Substitutions in an antibody Fv modelled against a bacterial SH3b domain-containing protein

Target sequence: MSAINVRDLAPGTSIVLADGAEAEIVTNPGDGMWLFARYLSSPRDPTLVGQEEMIFAPDVVALGR

Starting Fv, numbered sequentially along each chain: VH: EVQLQQSGADLVKPGASVKLSCTASGFTSTNIPYHWVKQRPEQGLEWIGRIVTRSGFTKYDPKFQGKATITTDTSSNTAYLQLSSLTSEDTAVYYCASYGPLPGSPRMYWGQGTSVTVSS VL: DIQMTQSPASLSASVGETVTITCRASGNINYYLAWYQQKQGKSPQLLVYSTSNLADGVPSRFSGSGSGTQYSLKINSLQPEDFGSYYCQHESGGTMTFGGGTKLEIK

The predicted pose of the binder on its target:
């Protein structure tokens, strides 16, 4: 499985995580390992929807729409 | 201070099960992964699997499927590793590890390790 | 799927020497490659993340490099505290893999 290079992703970009959740980037520090993002959907834990959390970059498996 | 505190050493008989714990403190994020790693005496590091705390989403190395079960209790910030049907091959130190959410300078935190000895 | 092949398995060197440890991935891992140091009887400690970024408190004599499937850890001017075991590690999609390790000993 190829990792997604996240270093240059802009705020507002949607990302898909390994557990199927989708989030929108709020802040990208550019370190290639962490993103601040707001959950748009979270099938395994719906209470995350709307929350801003730190996202571990290797868990990003795709870009969203 | 971020810390991962693991449960104490276990001496167990073949065929039994053991459940190890790893309690996190000082983390600011509530949705962190816990990794479990095995190290047999004088051997390298073997990844067992991980769990993401809030979703409960797990992944395992194929050779530990059926051997290892990882769970969490989010109310106590604790992850667990259960090992079943123990054999001498399960004698090892088991580490938990998790990433600290420090943008710009990420840090992987490791527990102190838990020794499991399987003997007849 | 990704396998990490680390070399050499053991290495003897003197204080003040420069050494290089390598890892080869079985497929493109982009920059998701870390290096860990483990002293005898201690937990592993992160040295380098994202190929070339030093973790906090790690001396600048350590450096990481690489791309695609080929990655290296270089230690300039070895110090007595640098002897121990080193592991490369890849993580993607929720899975993690370690290289087989390199034991760095005093010559």
């Amino acid at each position: 499985m190829s990792a997604i290079n996240v270093r240059d992703l802009a705020p507002g970009t949607s990302i898909v995580l390994a557990d199927g959740a989708e989030a929108e980037i709020v802040t990208n520090p550019g370190d290639g390992m962490w993103l601040f993002a707001r959950y748009l959907s979270s099938p395994r834990d719906p209470t995350l929807v709307g929350q801003e959390e730190m996202i571990f970059a290797p868990d990003v498996v795709a870009l969203g729409r | 201070e971020v810390q991962l505190q693991q449960s104490g050493a276990d001496l167990v008989k073949p065929g039994a099960s053991v459940k190890l714990s790893c309690t996190a403190s000082g983390f600011t994020s509530t949705n962190i992964p816990y990794h479990w790693v095995k190290q047999r005496p004088e051997q390298g590091l073997e990844w067992i699997g991980r769990i993401v705390t809030r979703s409960g989403f797990t992944k395992y190395d194929p050779k530990f499927q059926g051997k290892a079960t990882i769970t969490t209790d989010t109310s106590s910030n604790t992850a667990y590793l259960q090992l079943s049907s123990l054999t001498s091959e399960d004698t090892a130190v088991y580490y938990c590890a998790s990433y600290g959410p420090l943008p710009g300078s990420p840090r992987m935190y490791w527990g102190q390790g838990t020794s499991v000895t399987v003997s007849s | 799927d990704i396998q990490m092949t680390q070399s050499p398995a053991s290495l003897s060197a003197s204080v003040g020497e420069t050494v290089t440890i390598t890892c080869r991935a079985s497929g493109n891992i982009n920059y998701y490659l870390a290096w860990y140091q483990q002293k005898q009887g201690k937990s592993p400690q992160l040295l380098v993340y994202s190929t070339s970024n030093l973790a906090d408190g790690v001396p600048s004599r350590f450096s990481g490099s690489g791309s695609g499937t080929q990655y290296s850890l270089k230690i300039n001017s070895l110090q007595p505290e640098d002897f121990g075991s080193y592991y490369c590690q890849h993580e993607s999609g929720g899975t993690m893999t370690f290289g087989g390790g390199t034991k760095l000993e005093i010559k």

Binding was never measured; all structures and effects described here were predicted by a model.

Mutant 1. VH R50Q, VH R54H and VL N30S together ranked far below the starting design, which remained the running best. VH R50 had formed a salt bridge with target D59, while VH R54 had paired with target D45, hydrogen-bonded to T47 and rested against L48. The mutant could not be placed reliably, plausibly because glutamine and mostly neutral histidine cannot replace those charge pairs. VL N30 had only grazed the target.

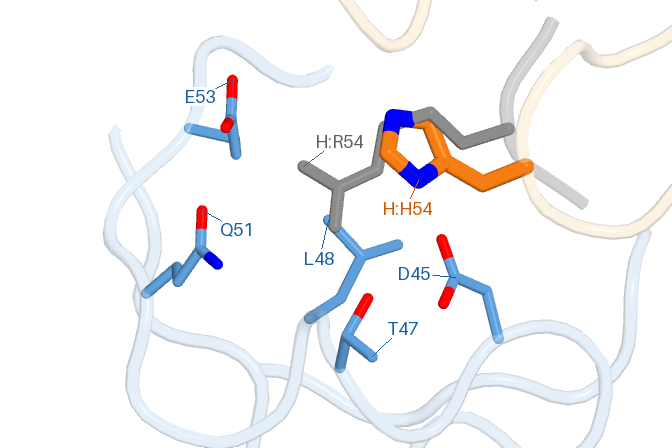
VH R54H overlaid on the earlier pose near target D45, T47 and L48, with the old side chain gray, the new one orange and target residues blue. Throughout, dashed lines are the polar contacts of just the one model drawn; some don't hold up in repeat predictions, and the text doesn't count them.

Mutant 2. VH Y34F, VH G100D and VL Y31D were computed to be strongly unfavorable, with no dependable binding mode. VL Y31 had lain against target N5, R7 and G32, hydrogen-bonding to N5 and the backbone of V6 and G32. A short aspartate probably could not span this loop surface. VH G100 had just brushed target W34, and VH Y34 had made no stable contact.

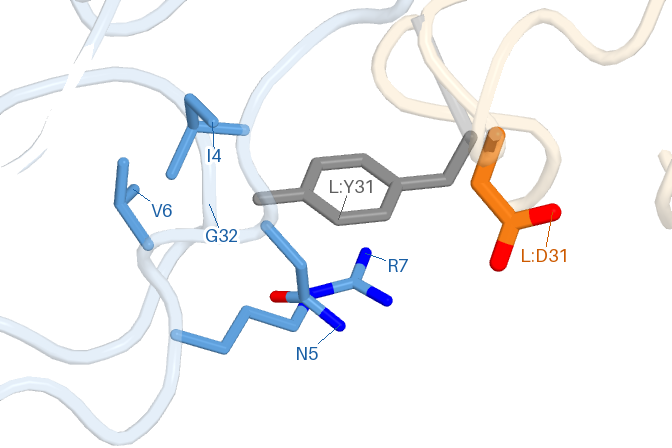
VL Y31D overlaid on the earlier pose near target N5, V6, R7 and G32.

Mutant 3. With VH Y99H and VL Y32E, the Fv was inferior by the score. VH H99 kept the tyrosine's packing on target W34 and F56 and added M33. VL E32 gained a salt bridge to target R7 but gave up the ring's contacts with A3, I4, M33, A57 and P58. The pose shifted, and despite some new VH contacts, the VH R50 and R54 salt bridges were lost. One new charge pair apparently did not compensate.

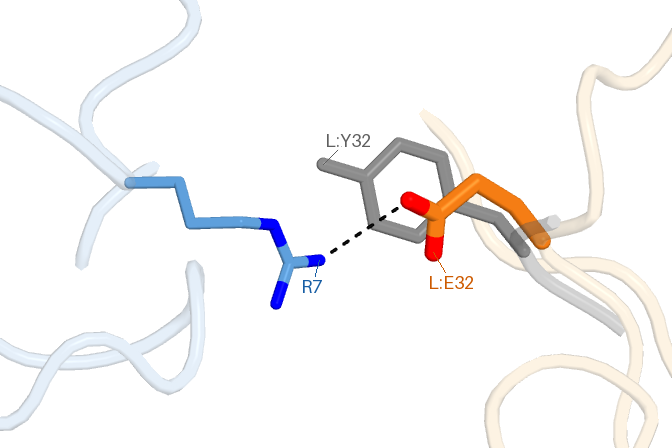
VL Y32E beside target R7, with the old binder overlaid on the new pose.

Mutant 4. VH G104A, VL N30G and VL S92D made the Fv far less likely to bind, by the model, and left its pose uncertain. The backbone of VH G104 had hydrogen-bonded to target D31, possibly in a conformation that alanine adopts poorly. Both VL positions had been marginal contacts, although an aspartate at VL 92 would add charge to an already acidic region.

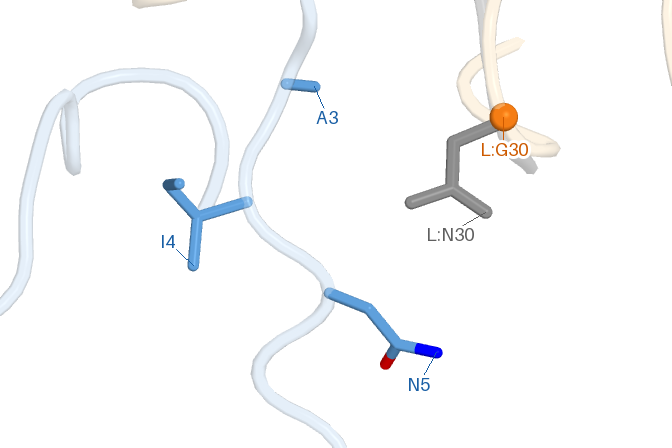
VL N30G overlaid on the earlier pose near target A3, I4 and N5.

Mutant 5. VH Y34F, VH S55T and VL Y32F ranked higher, and all three were carried forward in a new running best. VL F32 preserved the packing on target A3, I4, M33, A57 and P58 without the tyrosine's hydrogen bond to the I4 backbone, suggesting that this nonpolar patch needed the ring more than the hydroxyl. VH T55 met target R44 as serine had, VH F34 made no stable contact, and VL Y31 lost its hydrogen bond to target N5. The contacts did not explain the gain.

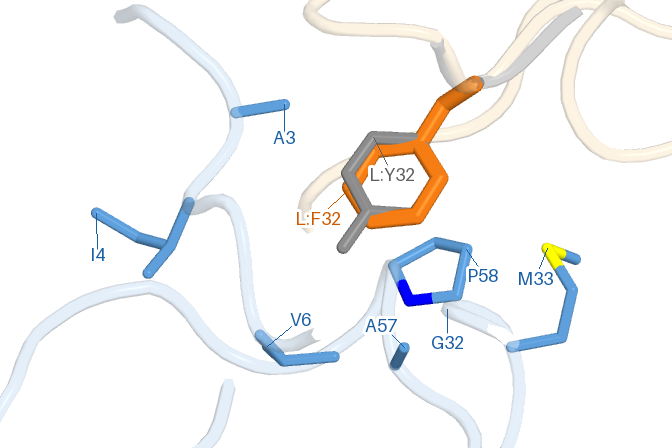
VL Y32F among target A3, I4, M33, A57 and P58.

Mutant 6. Combining VH T55P, VH L102S and VL E91Y gave a design far inferior by the score. VH P55 still touched target R44, and VH 102 stayed clear of the target. VL Y91 removed a like-charge approach to target D59 and kept P58, but exchanged F56 for M33. Meanwhile VL Y31 lost contacts with target N5, V6 and G32, which may have outweighed the electrostatic relief.

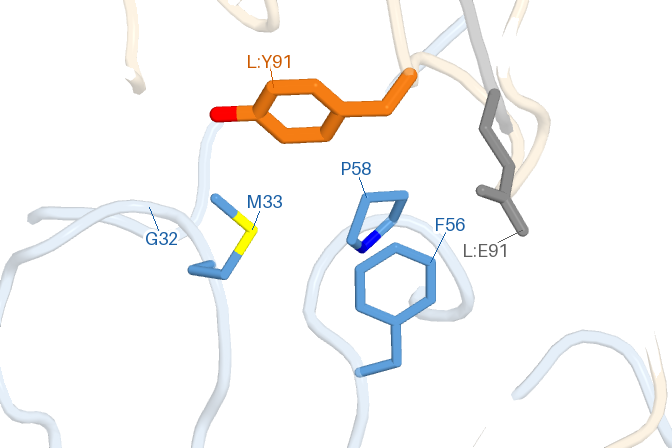
VL E91Y near target M33, F56 and P58.

Mutant 7. VH R54Y, VL Y31T and VL F32L ranked much lower and yielded no trustworthy pose. Tyrosine could not reproduce the salt bridge from VH R54 to target D45. Both CDR-L1 rings were also removed, and the smaller replacements probably covered less of the target surface around N5, G32 and M33.

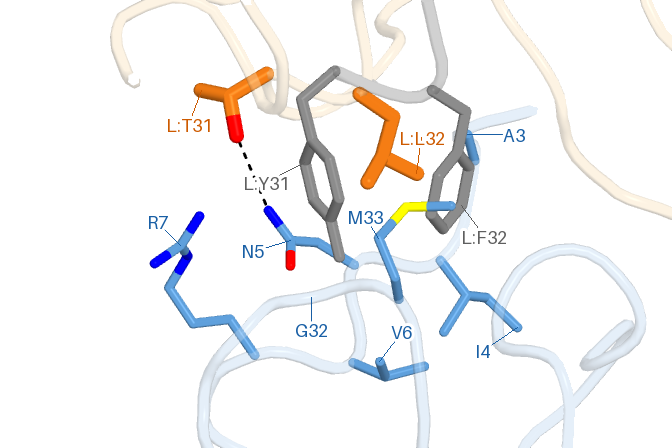
VL F32L and Y31T near target A3, I4, N5, R7, G32 and M33.

Mutant 8. VH T53S, VH T58L and VL N53L were computed to be favorable, and this mutant became the running best. Neither VH position contacted the target steadily, before or after. VL L53 packed against target D31, which the asparagine had not engaged, and VL N30 gained a hydrogen bond to the target I4 backbone. VH P101 and P106 lost packing on target M54 and M33, respectively. Broader VL contact may have helped, though no substitution was tested alone.

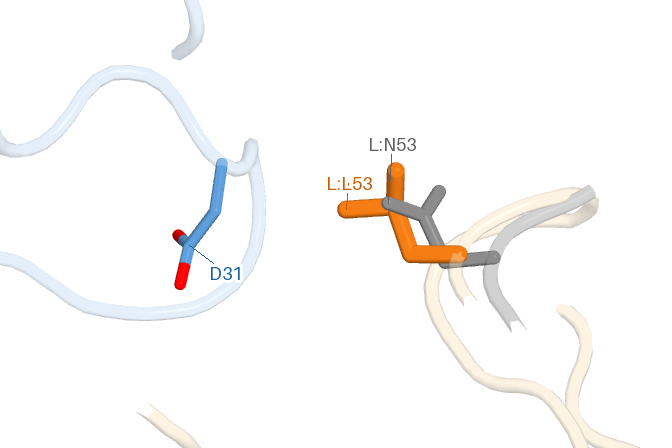
VL N53L beside target D31.

Mutant 9. The Fv carrying VL I29L, S50M and G94P was less likely to bind, by the model. VL M50 packed on target G32 and M33 but lacked the serine's hydrogen bond to the D31 backbone. VL L29 lost a faint contact with target A3, and VL P94, like the glycine, only skimmed D59. VL N30 also lost its contacts with target A3, I4 and N5, and these losses apparently exceeded scattered gains elsewhere.

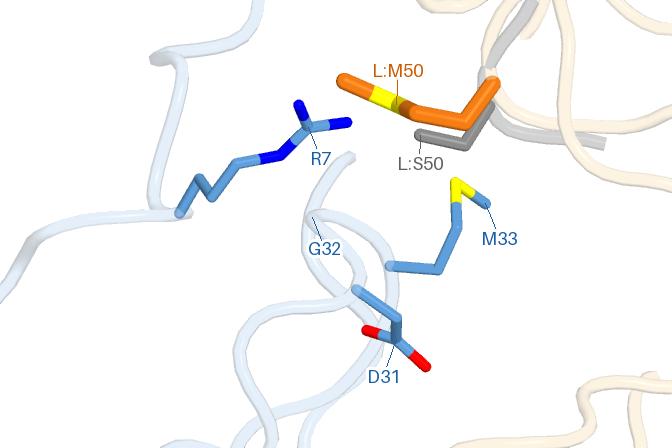
VL S50M near target D31, G32 and M33.

Mutant 10. VH R50Y, Y99D and L102T ranked far below the running best, and the model found no convincing complex. The substitutions removed the salt bridge from VH R50 to target D59 and put a carboxylate where VH Y99 had packed against target W34 and F56. Either could be costly, since aromatic surfaces poorly accommodate a buried negative charge. VH L102 had made no lasting contact.

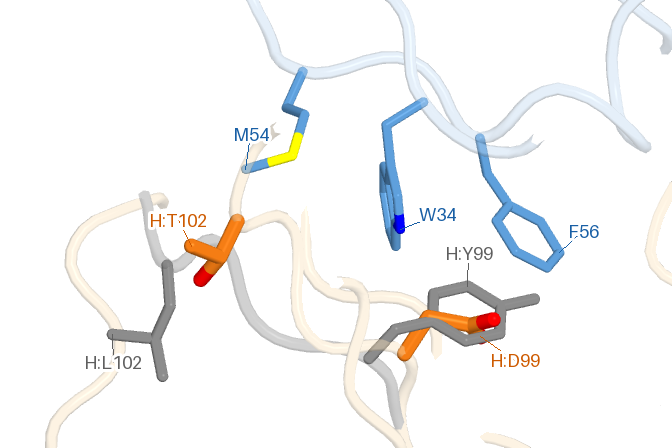
VH Y99D and L102T overlaid on the earlier pose near target W34, M54 and F56.

Mutant 11. VH G56S, VL S50N and VL S92I proved much inferior by the score, with the pose unresolved. VL S50 had hydrogen-bonded to the target D31 backbone and packed on M33; as with methionine, a larger side chain may have fitted poorly. VH G56 and VL S92 had been peripheral, so their roles were unclear.

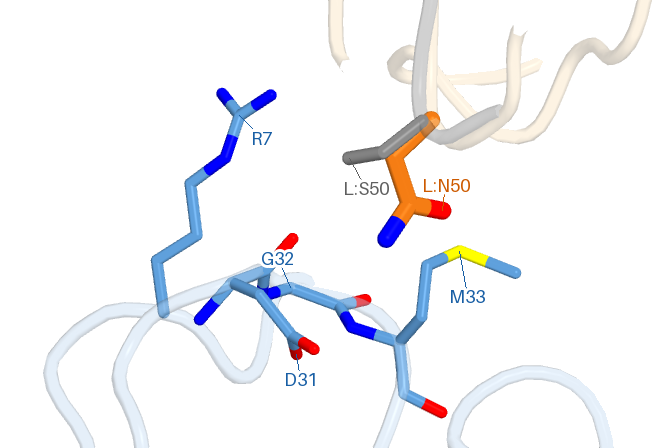
VL S50N overlaid on the earlier pose near target D31, G32 and M33.

Mutant 12. For VH T55R, VL Y31K and VL S92T, the computed effect was strongly unfavorable, and no reliable pose emerged. VH T55 had packed on target R44 and hydrogen-bonded to it through the backbone, while VL Y31 had lain against target R7. Both replacements put positive charge beside a target arginine, presumably inviting repulsion. VL S92 had contributed little contact.

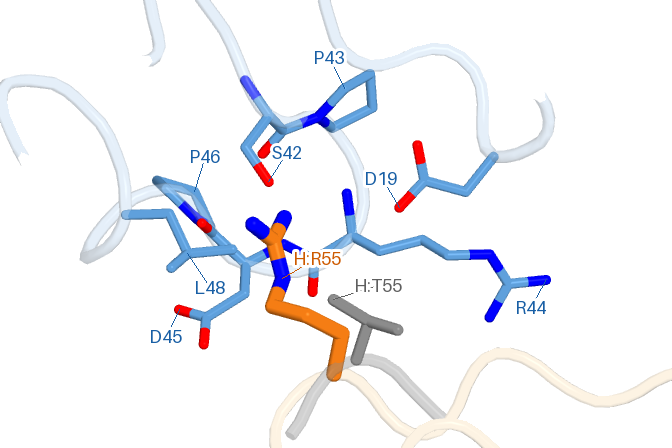
VH T55R overlaid on the earlier pose near target D19, R44 and D45.

Mutant 13. VH P33A with VH G100D was far less likely to bind, by the model, which could not settle on a pose. Neither original residue had a stable target contact, so an indirect effect on loop shape was plausible. VH G100D had also appeared in mutant 2, making it suspect, although it was never isolated.

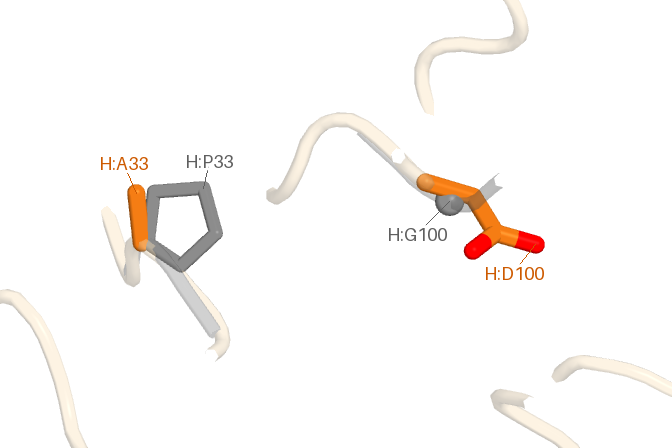
VH G100D and P33A overlaid on the earlier pose, with no target residue close enough to draw.

Mutant 14. VH F57E and VL L53K ranked far lower and could not be positioned with confidence. VH F57 had covered target A18, D19 and R44. Glutamate might have paired with R44, but it would sacrifice the ring and approach the acidic D19. Any attraction between VL K53 and target D31, where leucine had packed, did not rescue the design.

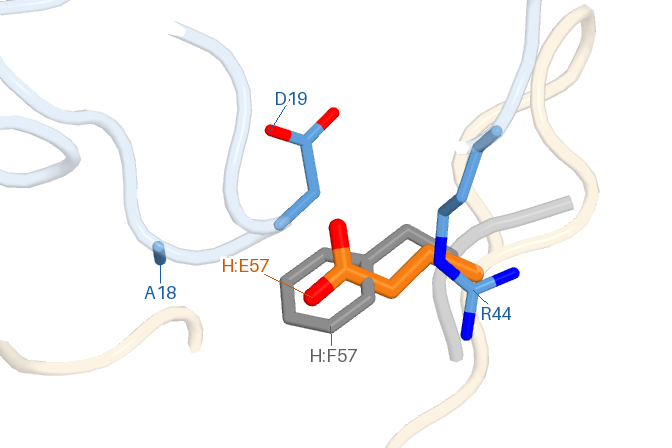
VH F57E overlaid on the earlier pose near target A18, D19 and R44.

Mutant 15. VH T55A, VH Y99R and VL S92G were computed to be highly unfavorable, leaving the binding mode in doubt. Arginine can stack on aromatic rings, but here it may have been a poor substitute for VH Y99 against target W34 and F56. The other substitutions trimmed side chains next to target R44 and A3.

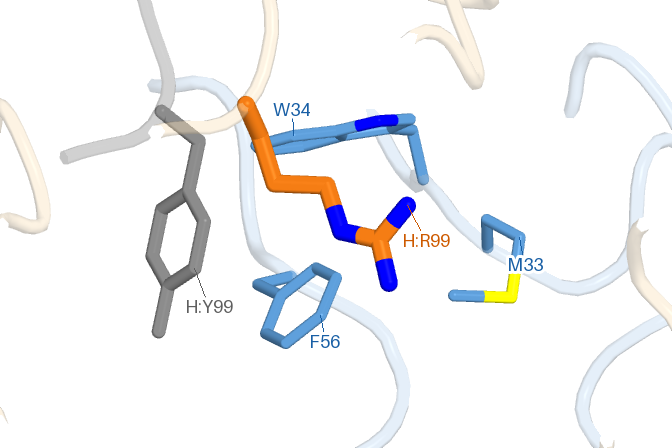
VH Y99R near target M33, W34 and F56.

Mutant 16. The set VH G56S, VH P101L and VL F32M was far inferior by the score and lacked a credible pose. Methionine remained nonpolar but perhaps could not match the flat face of VL F32 against target A3, M33, A57 and P58. The VH glycine and proline had hardly touched the target, though both may have shaped their loops.

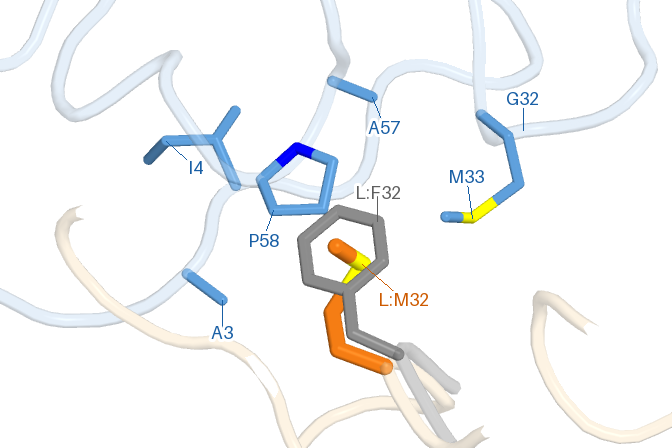
VL F32M overlaid on the earlier pose near target A3, M33, A57 and P58.

Mutant 17. With VH T55G, Y99I and P101I, the Fv was much less likely to bind, by the model, and its placement was uncertain. VH T55G removed the side chain that met target R44, and VH P101I relaxed a backbone constraint near target M54. Isoleucine at VH 99 offered hydrophobicity without a ring, which may not have sufficed for target W34 and F56.

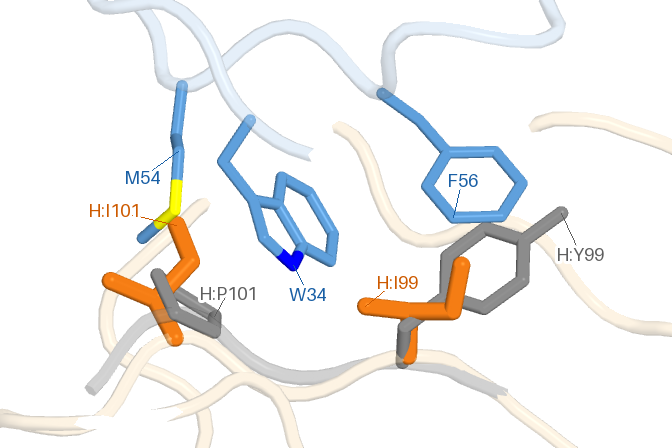
VH Y99I and P101I overlaid on the earlier pose near target W34, M54 and F56.

Mutant 18. VH V52D and S105N ranked higher and were both retained. Neither original residue had engaged the target steadily. VH N105 still did not, and VH D52 lay near the like-charged target D19. Elsewhere, VH P103 gained packing on target P29, while VL E91 packed on target P58 and lost its close approach to D59. A subtle reseating may have helped, but the substituted residues' own contacts did not explain the result.

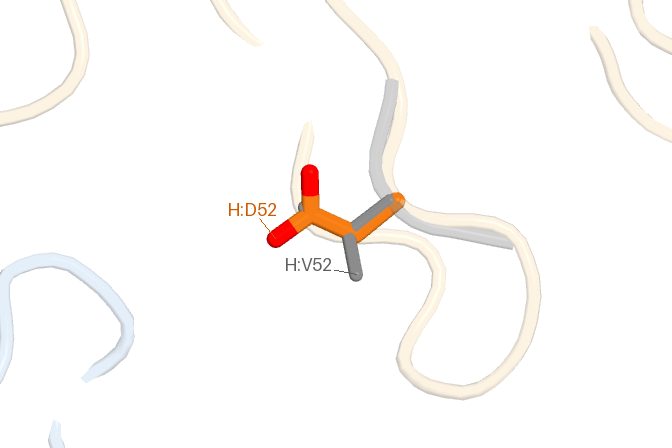
VH V52D, with no target residue close enough to draw.

Mutant 18 was the best design overall, ranking far above the start with a confidently predicted interface. It carried VH Y34F, V52D, T53S, S55T, T58L and S105N, plus VL Y32F and N53L.

Final sequence: VH: EVQLQQSGADLVKPGASVKLSCTASGFTSTNIPFHWVKQRPEQGLEWIGRIDSRTGFLKYDPKFQGKATITTDTSSNTAYLQLSSLTSEDTAVYYCASYGPLPGNPRMYWGQGTSVTVSS VL: DIQMTQSPASLSASVGETVTITCRASGNINYFLAWYQQKQGKSPQLLVYSTSLLADGVPSRFSGSGSGTQYSLKINSLQPEDFGSYYCQHESGGTMTFGGGTKLEIK

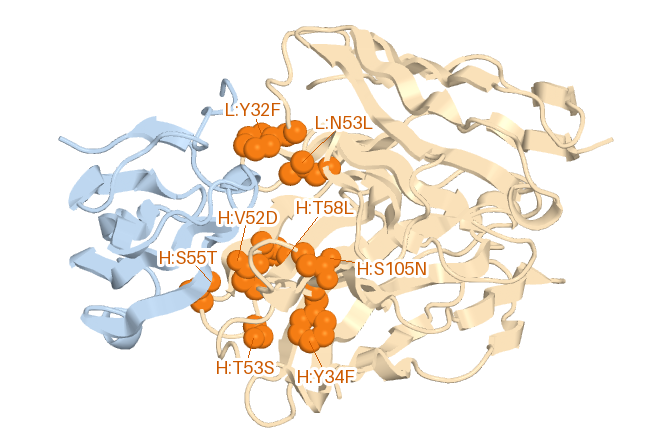
The final complex, with the target pale blue, the binder pale orange and side chains that differ from the start as orange spheres.

The predictions favored arginines at VH 50 and 54 to pair with target D59 and D45, and aromatic rings at four sites: VH Y99 on target W34 and F56, VH F57 on target A18, D19 and R44, VL Y31 along target N5 to R7 and G32, and VL F32 on target A3, M33, A57 and P58. Around these, they favored threonine at VH 55 beside target R44, and a small polar serine at VL 50, leucine at VL 53 and glycine at VH 104 around target D31. They disfavored replacing the rings with charged or aliphatic side chains, placing positive charge beside target R7 or R44, and altering CDR-H3 glycines or VH P101. Because substitutions were always tested in groups, these preferences remained inferences about individual positions.